Tuning an antibody against acylphosphatase

The starting design was an antibody Fv modelled against acylphosphatase from Pancrustacea. Its heavy chain lay across a helical face and the N-terminal tail of the target, while its light chain reached the tail and a neighbouring hydrophobic patch. All structures and changes in binding described here were predicted, not measured.

Target: MAADDPLRNEPLVSVEFEVFGKVQGVYFPKYVRDICQQLGICGWVKNTKSGTILGKMQGPRALVDQMAQWLTNVGSPGSQIDRCEFTNWEGISRLQYKGYVIRF

Starting design: VH: EVQLVQSGAEVKKPGASVKVSCKASGYTLTDYPMHWVRQAPGQGLEWIGYIVPIIGFTTYRRKFQGRVTMTADTSTSTVYMELSSLRSEDTAVYYCARRYGDYNALGYWGQGTLVTVSS VL: DVQVTQSPSSLSASVGDRVTITCRSSQSLEDIGGDNDISWYLHKPGKAPQLLIYEVSNRASGVPDRFSGSGSGTDFTLTISSLQPEDFATYYCQQYYFGAFTFGQGTKVEIK

In silico complex, binder last:
Amino acid sequence: MAADDPLRNEPLVSVEFEVFGKVQGVYFPKYVRDICQQLGICGWVKNTKSGTILGKMQGPRALVDQMAQWLTNVGSPGSQIDRCEFTNWEGISRLQYKGYVIRF
Amino acid sequence: EVQLVQSGAEVKKPGASVKVSCKASGYTLTDYPMHWVRQAPGQGLEWIGYIVPIIGFTTYRRKFQGRVTMTADTSTSTVYMELSSLRSEDTAVYYCARRYGDYNALGYWGQGTLVTVSS
Amino acid sequence: DVQVTQSPSSLSASVGDRVTITCRSSQSLEDIGGDNDISWYLHKPGKAPQLLIYEVSNRASGVPDRFSGSGSGTDFTLTISSLQPEDFATYYCQQYYFGAFTFGQGTKVEIK
Repeated sequence: MAADDPLRNEPLVSVEFEVFGKVQGVYFPKYVRDICQQLGICGWVKNTKSGTILGKMQGPRALVDQMAQWLTNVGSPGSQIDRCEFTNWEGISRLQYKGYVIRF
Repeated sequence: EVQLVQSGAEVKKPGASVKVSCKASGYTLTDYPMHWVRQAPGQGLEWIGYIVPIIGFTTYRRKFQGRVTMTADTSTSTVYMELSSLRSEDTAVYYCARRYGDYNALGYWGQGTLVTVSS
Repeated sequence: DVQVTQSPSSLSASVGDRVTITCRSSQSLEDIGGDNDISWYLHKPGKAPQLLIYEVSNRASGVPDRFSGSGSGTDFTLTISSLQPEDFATYYCQQYYFGAFTFGQGTKVEIK
């Protein structure tokens, strides 16, 4: 019979994202890390010198899609998201990061 | 001190629903996912699923999909698990549990709620 | 479907004995893109489970030194170096795999 693991048949994906708007100085990277850790998504996030939030996330497609929705429509308290761009979507056979970290 | 306090024992008939509460204290509810695990008499521990309260995301073990609903009320620091269409094999002690730090291990557990399904 | 199987299902031991319990995953977590993420719990009737070991070999806060974990690939062990009276309980391993938790069926450690 089908497996009981809710995520067993989800492909693993990798995607890069960049969040534009008034998104720095509002703890955005902390929220990204905390939510990704809670979902089980690995990768990294950082503030850029151009005023955006840049990162990468890897995990089961369903979880990555949930995080993508938050990055696009919600963001950290006090943030004003103009848009979020997602690039380099790809299927992967194994995760390339351990946990989710904030880079500087 | 992290504490998880669950609602009291329930007795239900087949076909009914049960809603178990888990009130969290000693931390902010939206900082961690909340898991639910059950143990039927004479059986091992069985993971049901989890809720991520900060975004309202839920994941359920496939055998429970369609019968379980988890919700969170951040204003009362309480999560709920509702299991519908109860069968006798749903008789079990139900636990809420929170991760140990950022690790994928369950370090904090509620006291358990016995749900008995009998005709 | 990633499953974990414990061995033995039960054992009898005396205070002071060295006890070893194994947990076997149906697939190597490293081979399928995951980390070795095995945890061990102690469970007594009428009480909530207690976390002993996380991430294969790390003791949770307050867990005595007699408990240790090891393993890699598909095979993981919990060792109790010198069994104490309070250690008679059922032990569970738990594997984490991409958002999902899977418990072994349990190993009951009984007094001889």

H: and L: mark the antibody's heavy and light chains, each numbered sequentially, and residues without a prefix belong to the target. The heavy chain surrounded target Gln38, with backbone hydrogen bonds from H:Thr30 and H:Asp31 and packing from H:Pro33 and H:Val52. Nearby, H:Ile54, H:Ile55 and H:Phe57 covered a largely nonpolar helical surface. Framework residues held the tail, and L:Phe98 rested against target Leu12, Pro60 and Leu95. Each mutant was built on and compared with the best design so far, the incumbent.

The H:V52N mutant's affinity was estimated to be far lower than that of the starting design. Valine in CDR-H2 had pressed against target Gln38, whereas the asparagine version could not be placed reliably. Asparagine is similar in size but polar, so it may have been costly to bury there.

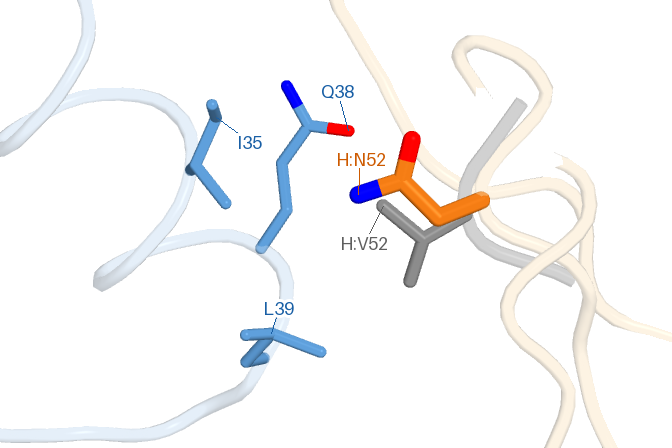
H:V52N laid onto the earlier design's pose, with the old side chain gray, the new one orange and target Ile35, Gln38 and Leu39 blue. The close-ups each come from a single predicted structure, whose polar contacts are dashed; the description keeps to bonds found in a majority of the models.

With L:D31V swapped in, the antibody was predicted to bind much like the incumbent. Aspartate and valine both only grazed target Arg94, suggesting that the negative charge had contributed little.

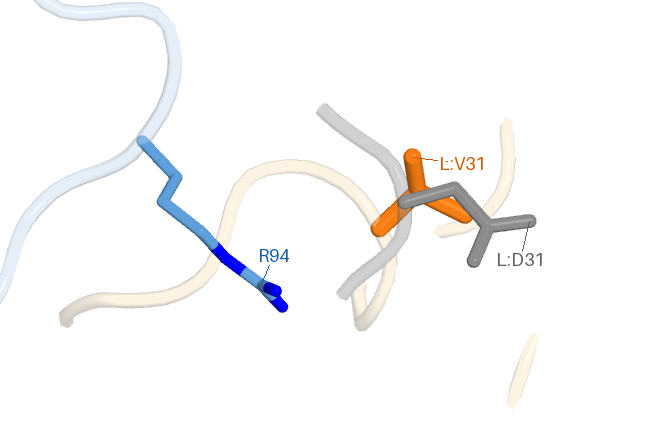
L:D31V beside target Arg94.

The L:E30R mutant was expected to bind on par with the incumbent. Glutamate had brushed target Arg94, and arginine found no lasting partner. Elsewhere, L:Tyr97 met target Asp5, while L:Asp1 came close to the like-charged Asp4.

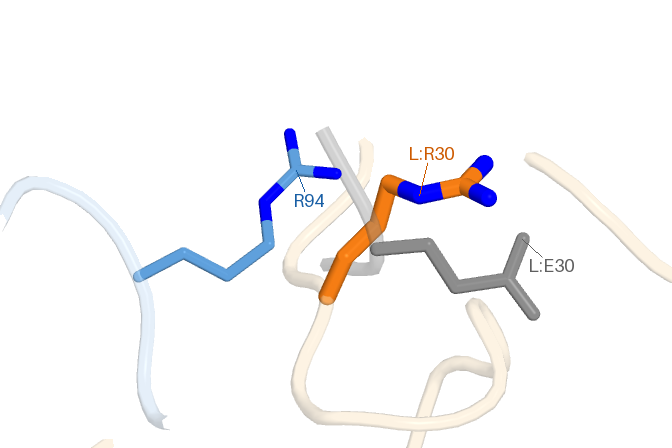
L:E30R near target Arg94.

For L:A100V, the estimated affinity was far higher than the incumbent's, and the edit was carried forward. Alanine in CDR-L3 had scarcely reached target Asp5, but valine packed against Pro6. H:Arg62 also gained contact with Asp5 and Pro6, and L:Asp1 hydrogen-bonded to the backbone of Asp5. A proline ring offers a nonpolar surface, and covering it with valine probably helped settle the tail against both chains.

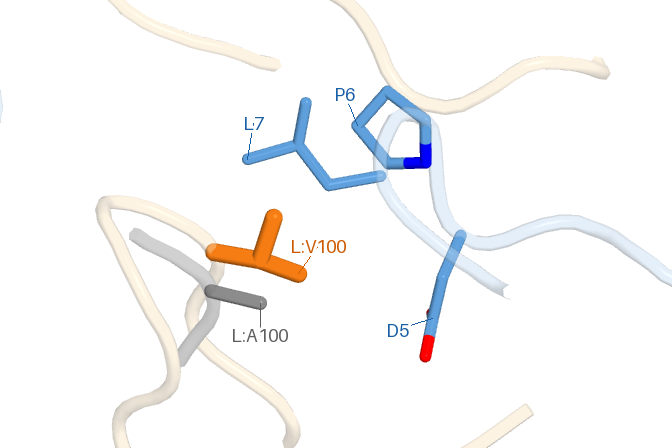
L:A100V with target Asp5, Pro6 and Leu7.

Swapping in H:I55Y gave a far weaker predicted binder. Isoleucine in CDR-H2 had nestled among target Ile35, Leu39 and Trp70. With tyrosine, no dependable binding arrangement emerged, perhaps because its broad ring and hydroxyl did not fit this hydrophobic spot.

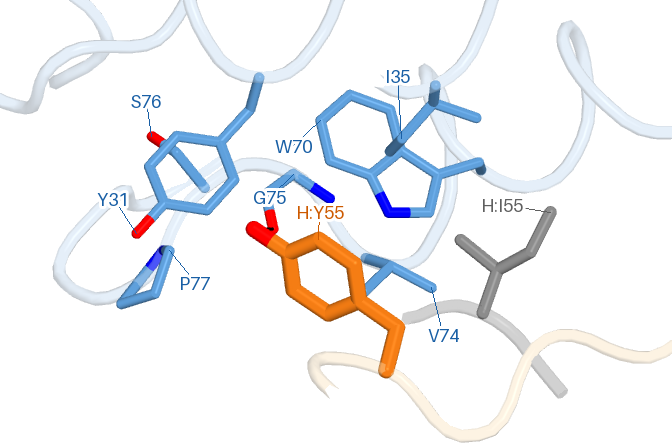
H:I55Y among target residues including Tyr31, Ile35 and Trp70.

H:V52K was expected to show much weaker binding than the incumbent. Valine's fit against target Gln38 gave way to an uncertain pose. Taken with the asparagine result, this suggested that the site preferred a compact, nonpolar side chain.

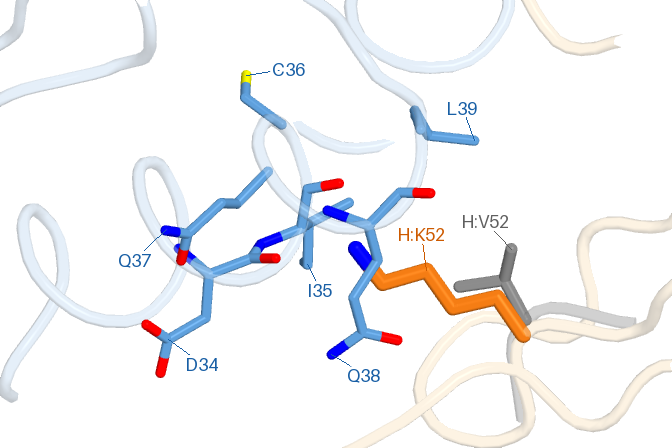
H:V52K laid onto the earlier design's pose, beside the target stretch from Asp34 to Leu39.

The affinity of H:Y32F was estimated to be close to the incumbent's. Either ring in CDR-H1 merely skimmed target Gln38, so the hydroxyl appeared dispensable. At the tail, H:Arg62 traded contact with Pro6 for contact with the similarly charged Arg8.

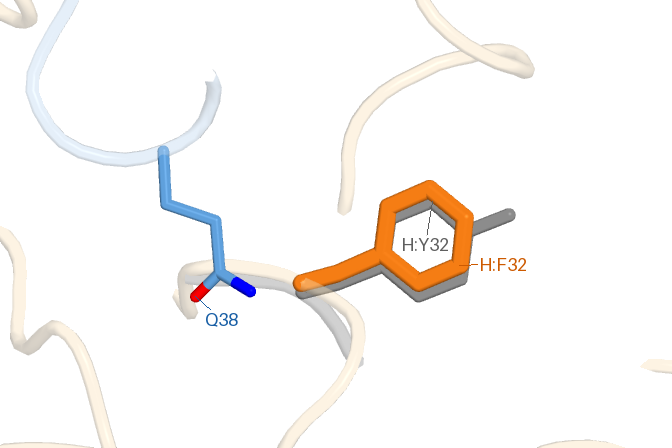
H:Y32F next to target Gln38.

With H:P33K, the antibody ended up a weaker binder in the prediction. Proline had packed against target Gln38. Lysine instead hydrogen-bonded to that residue through its own backbone and also reached the glutamine's backbone, while L:Asp1 lost contact with Asp5. The new bonds apparently did not repay the loss of proline's packing, or possibly its stiffening of the loop.

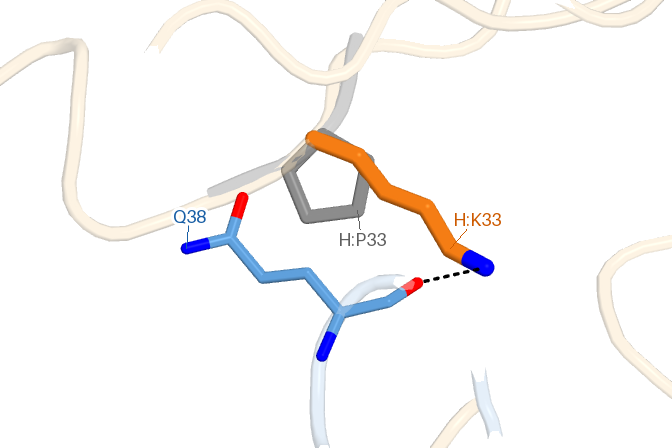
H:P33K alongside target Gln38.

The H:I55R mutant was predicted to bind far more weakly than the incumbent. Isoleucine had fitted against target Ile35, Leu39 and Trp70, but arginine left the complex without a trustworthy pose. Like tyrosine, it brought extra bulk and polarity to a greasy surface, and either could have been the problem.

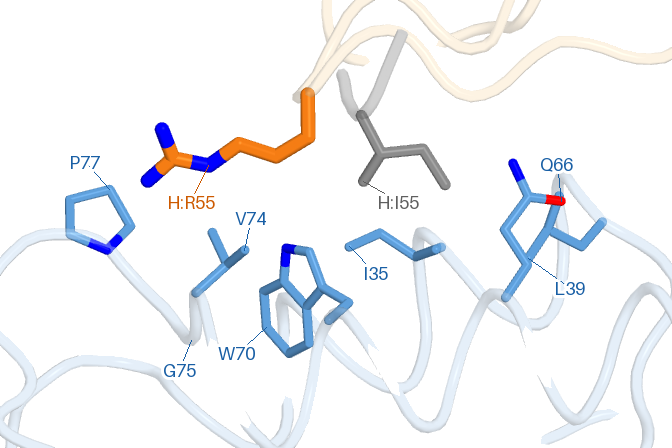
H:I55R with target residues including Ile35, Leu39, Gln66 and Trp70.

The L:G34L mutant's estimated affinity was higher than the incumbent's, so this edit joined L:A100V. Glycine in CDR-L1 had made no consistent contact, whereas leucine reached target Leu95, plausibly covering exposed hydrophobic surface. L:Phe98 also picked up target Leu7, and H:Arg62 moved against Arg8 despite their shared charge.

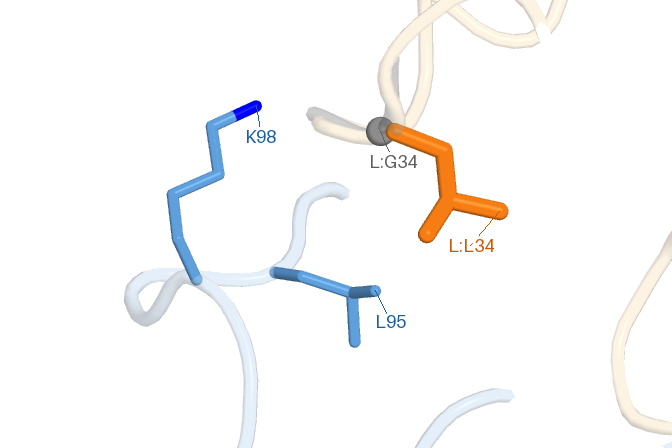
L:G34L with target Leu95 and Lys98.

Putting in H:T30L left predicted binding about where it was. The hydrogen bond to target Gln38 came from this position's backbone, so leucine kept it just as threonine had. At the tail, L:Asp1 shifted from Arg8 toward Ala3 and the backbone of Asp4.

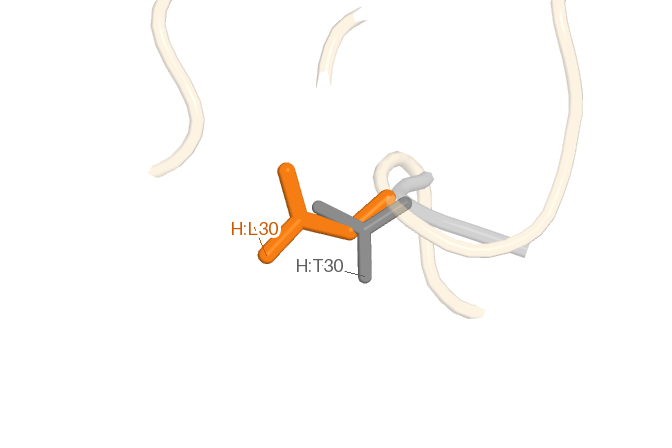
H:T30L, with no target residue close enough to be drawn.

L:L34Q was expected to bind about as well as the incumbent, and leucine stayed. Glutamine preserved the packing against target Leu95 and added a hydrogen bond to the backbone of target Tyr97. Among changes at the tail, H:Arg61 gained a salt bridge with Asp5, while H:Arg62 and L:Asp1 let go of Arg8. Reaching Leu95 seemed to matter more than being strictly hydrophobic.

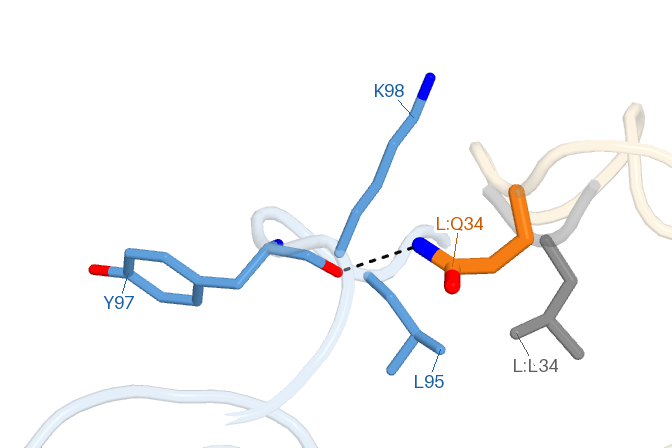
L:L34Q with target Leu95, Tyr97 and Lys98.

For L:G99N, affinity was estimated to be higher than the incumbent's, and the edit was kept. Glycine in CDR-L3 had lacked a stable partner, but asparagine hydrogen-bonded to the backbones of target Gln38 and Leu39. Backbone groups at the end of a helix often have unmet bonding capacity, which likely suited the amide. Meanwhile, L:Tyr97 gained Leu7, L:Phe98 gained Leu63 and L:Asp1 bonded to the backbone of Arg8, although H:Ile55 lost Leu39 and Trp70.

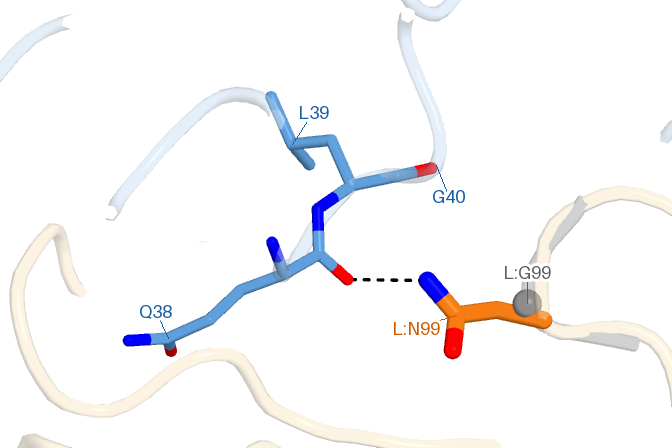
L:G99N beside target Gln38, Leu39 and Gly40.

With H:Y50L in place, the antibody was modelled as binding much like the incumbent. Tyrosine's faint touch on target Leu63 became a similarly faint one on Gln38. H:Ile55 and L:Asn99 gained packing against Leu39, but losses elsewhere, including H:Trp47 against Pro6, may have offset it.

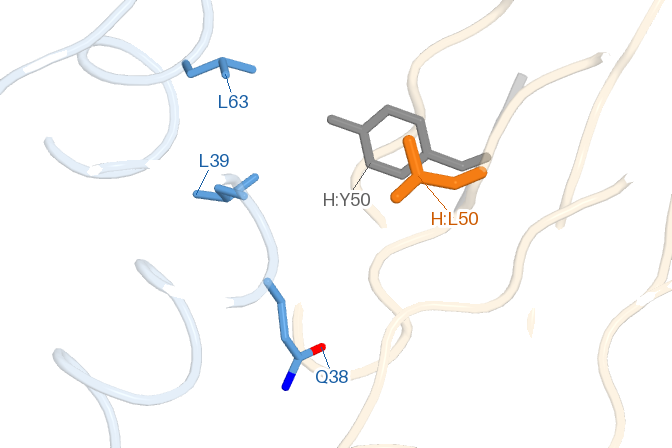
H:Y50L near target Gln38, Leu39 and Leu63.

The H:R99Y mutant was expected to show binding on par with the incumbent. Arginine in CDR-H3 had bonded to the backbone of target Gln37 in the starting design, but by now hardly reached it. Tyrosine made no persistent contact, and there was apparently little to lose.

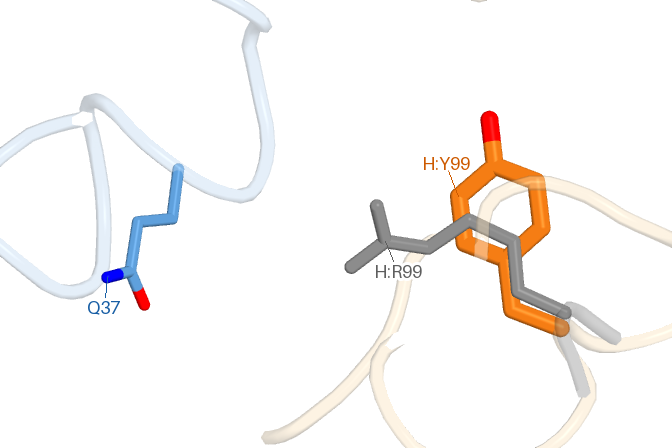
H:R99Y near target Gln37.

The estimated affinity of L:F98Y was close to that of the incumbent, which remained in place. Tyrosine kept phenylalanine's contacts with target Leu7, Gly40, Gly59, Pro60 and Leu63 but gave up Leu12 and Leu95, while H:Ile55 regained Trp70. The shared aromatic ring probably did most of the work.

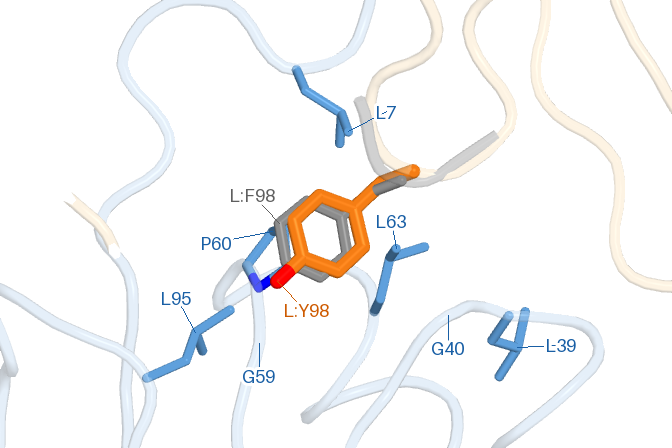
L:F98Y among target residues including Leu7, Pro60, Leu63 and Leu95.

The best design overall carried L:A100V, L:G34L and L:G99N. It had a confidently modelled interface and was predicted to bind far better than the starting design.

Final design: VH: EVQLVQSGAEVKKPGASVKVSCKASGYTLTDYPMHWVRQAPGQGLEWIGYIVPIIGFTTYRRKFQGRVTMTADTSTSTVYMELSSLRSEDTAVYYCARRYGDYNALGYWGQGTLVTVSS VL: DVQVTQSPSSLSASVGDRVTITCRSSQSLEDIGLDNDISWYLHKPGKAPQLLIYEVSNRASGVPDRFSGSGSGTDFTLTISSLQPEDFATYYCQQYYFNVFTFGQGTKVEIK

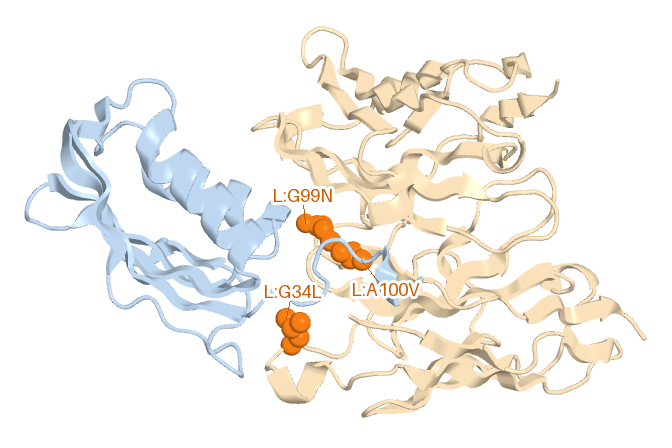
The whole final complex, with the target pale blue, the antibody pale orange and the side chains that differ from the start as orange spheres.

Against this target, the predictions favored growing small light-chain residues into side chains that reached a nearby surface. That meant a compact hydrophobe such as L:Val100 against target Pro6, an amide such as L:Asn99 for the backbone of Gln38 and Leu39, and leucine or glutamine at L:34 to meet Leu95. Either phenylalanine or tyrosine served at L:98, over the patch around target Pro60.

On the heavy chain, they favored keeping H:Pro33 and H:Val52 against target Gln38 and H:Ile55 against Ile35. Polar, charged or bulky replacements at these snug positions were the edits to avoid, even when they added hydrogen bonds. Exchanging larger side chains that only skirted the target, or one whose contact ran through its backbone, did little for predicted binding.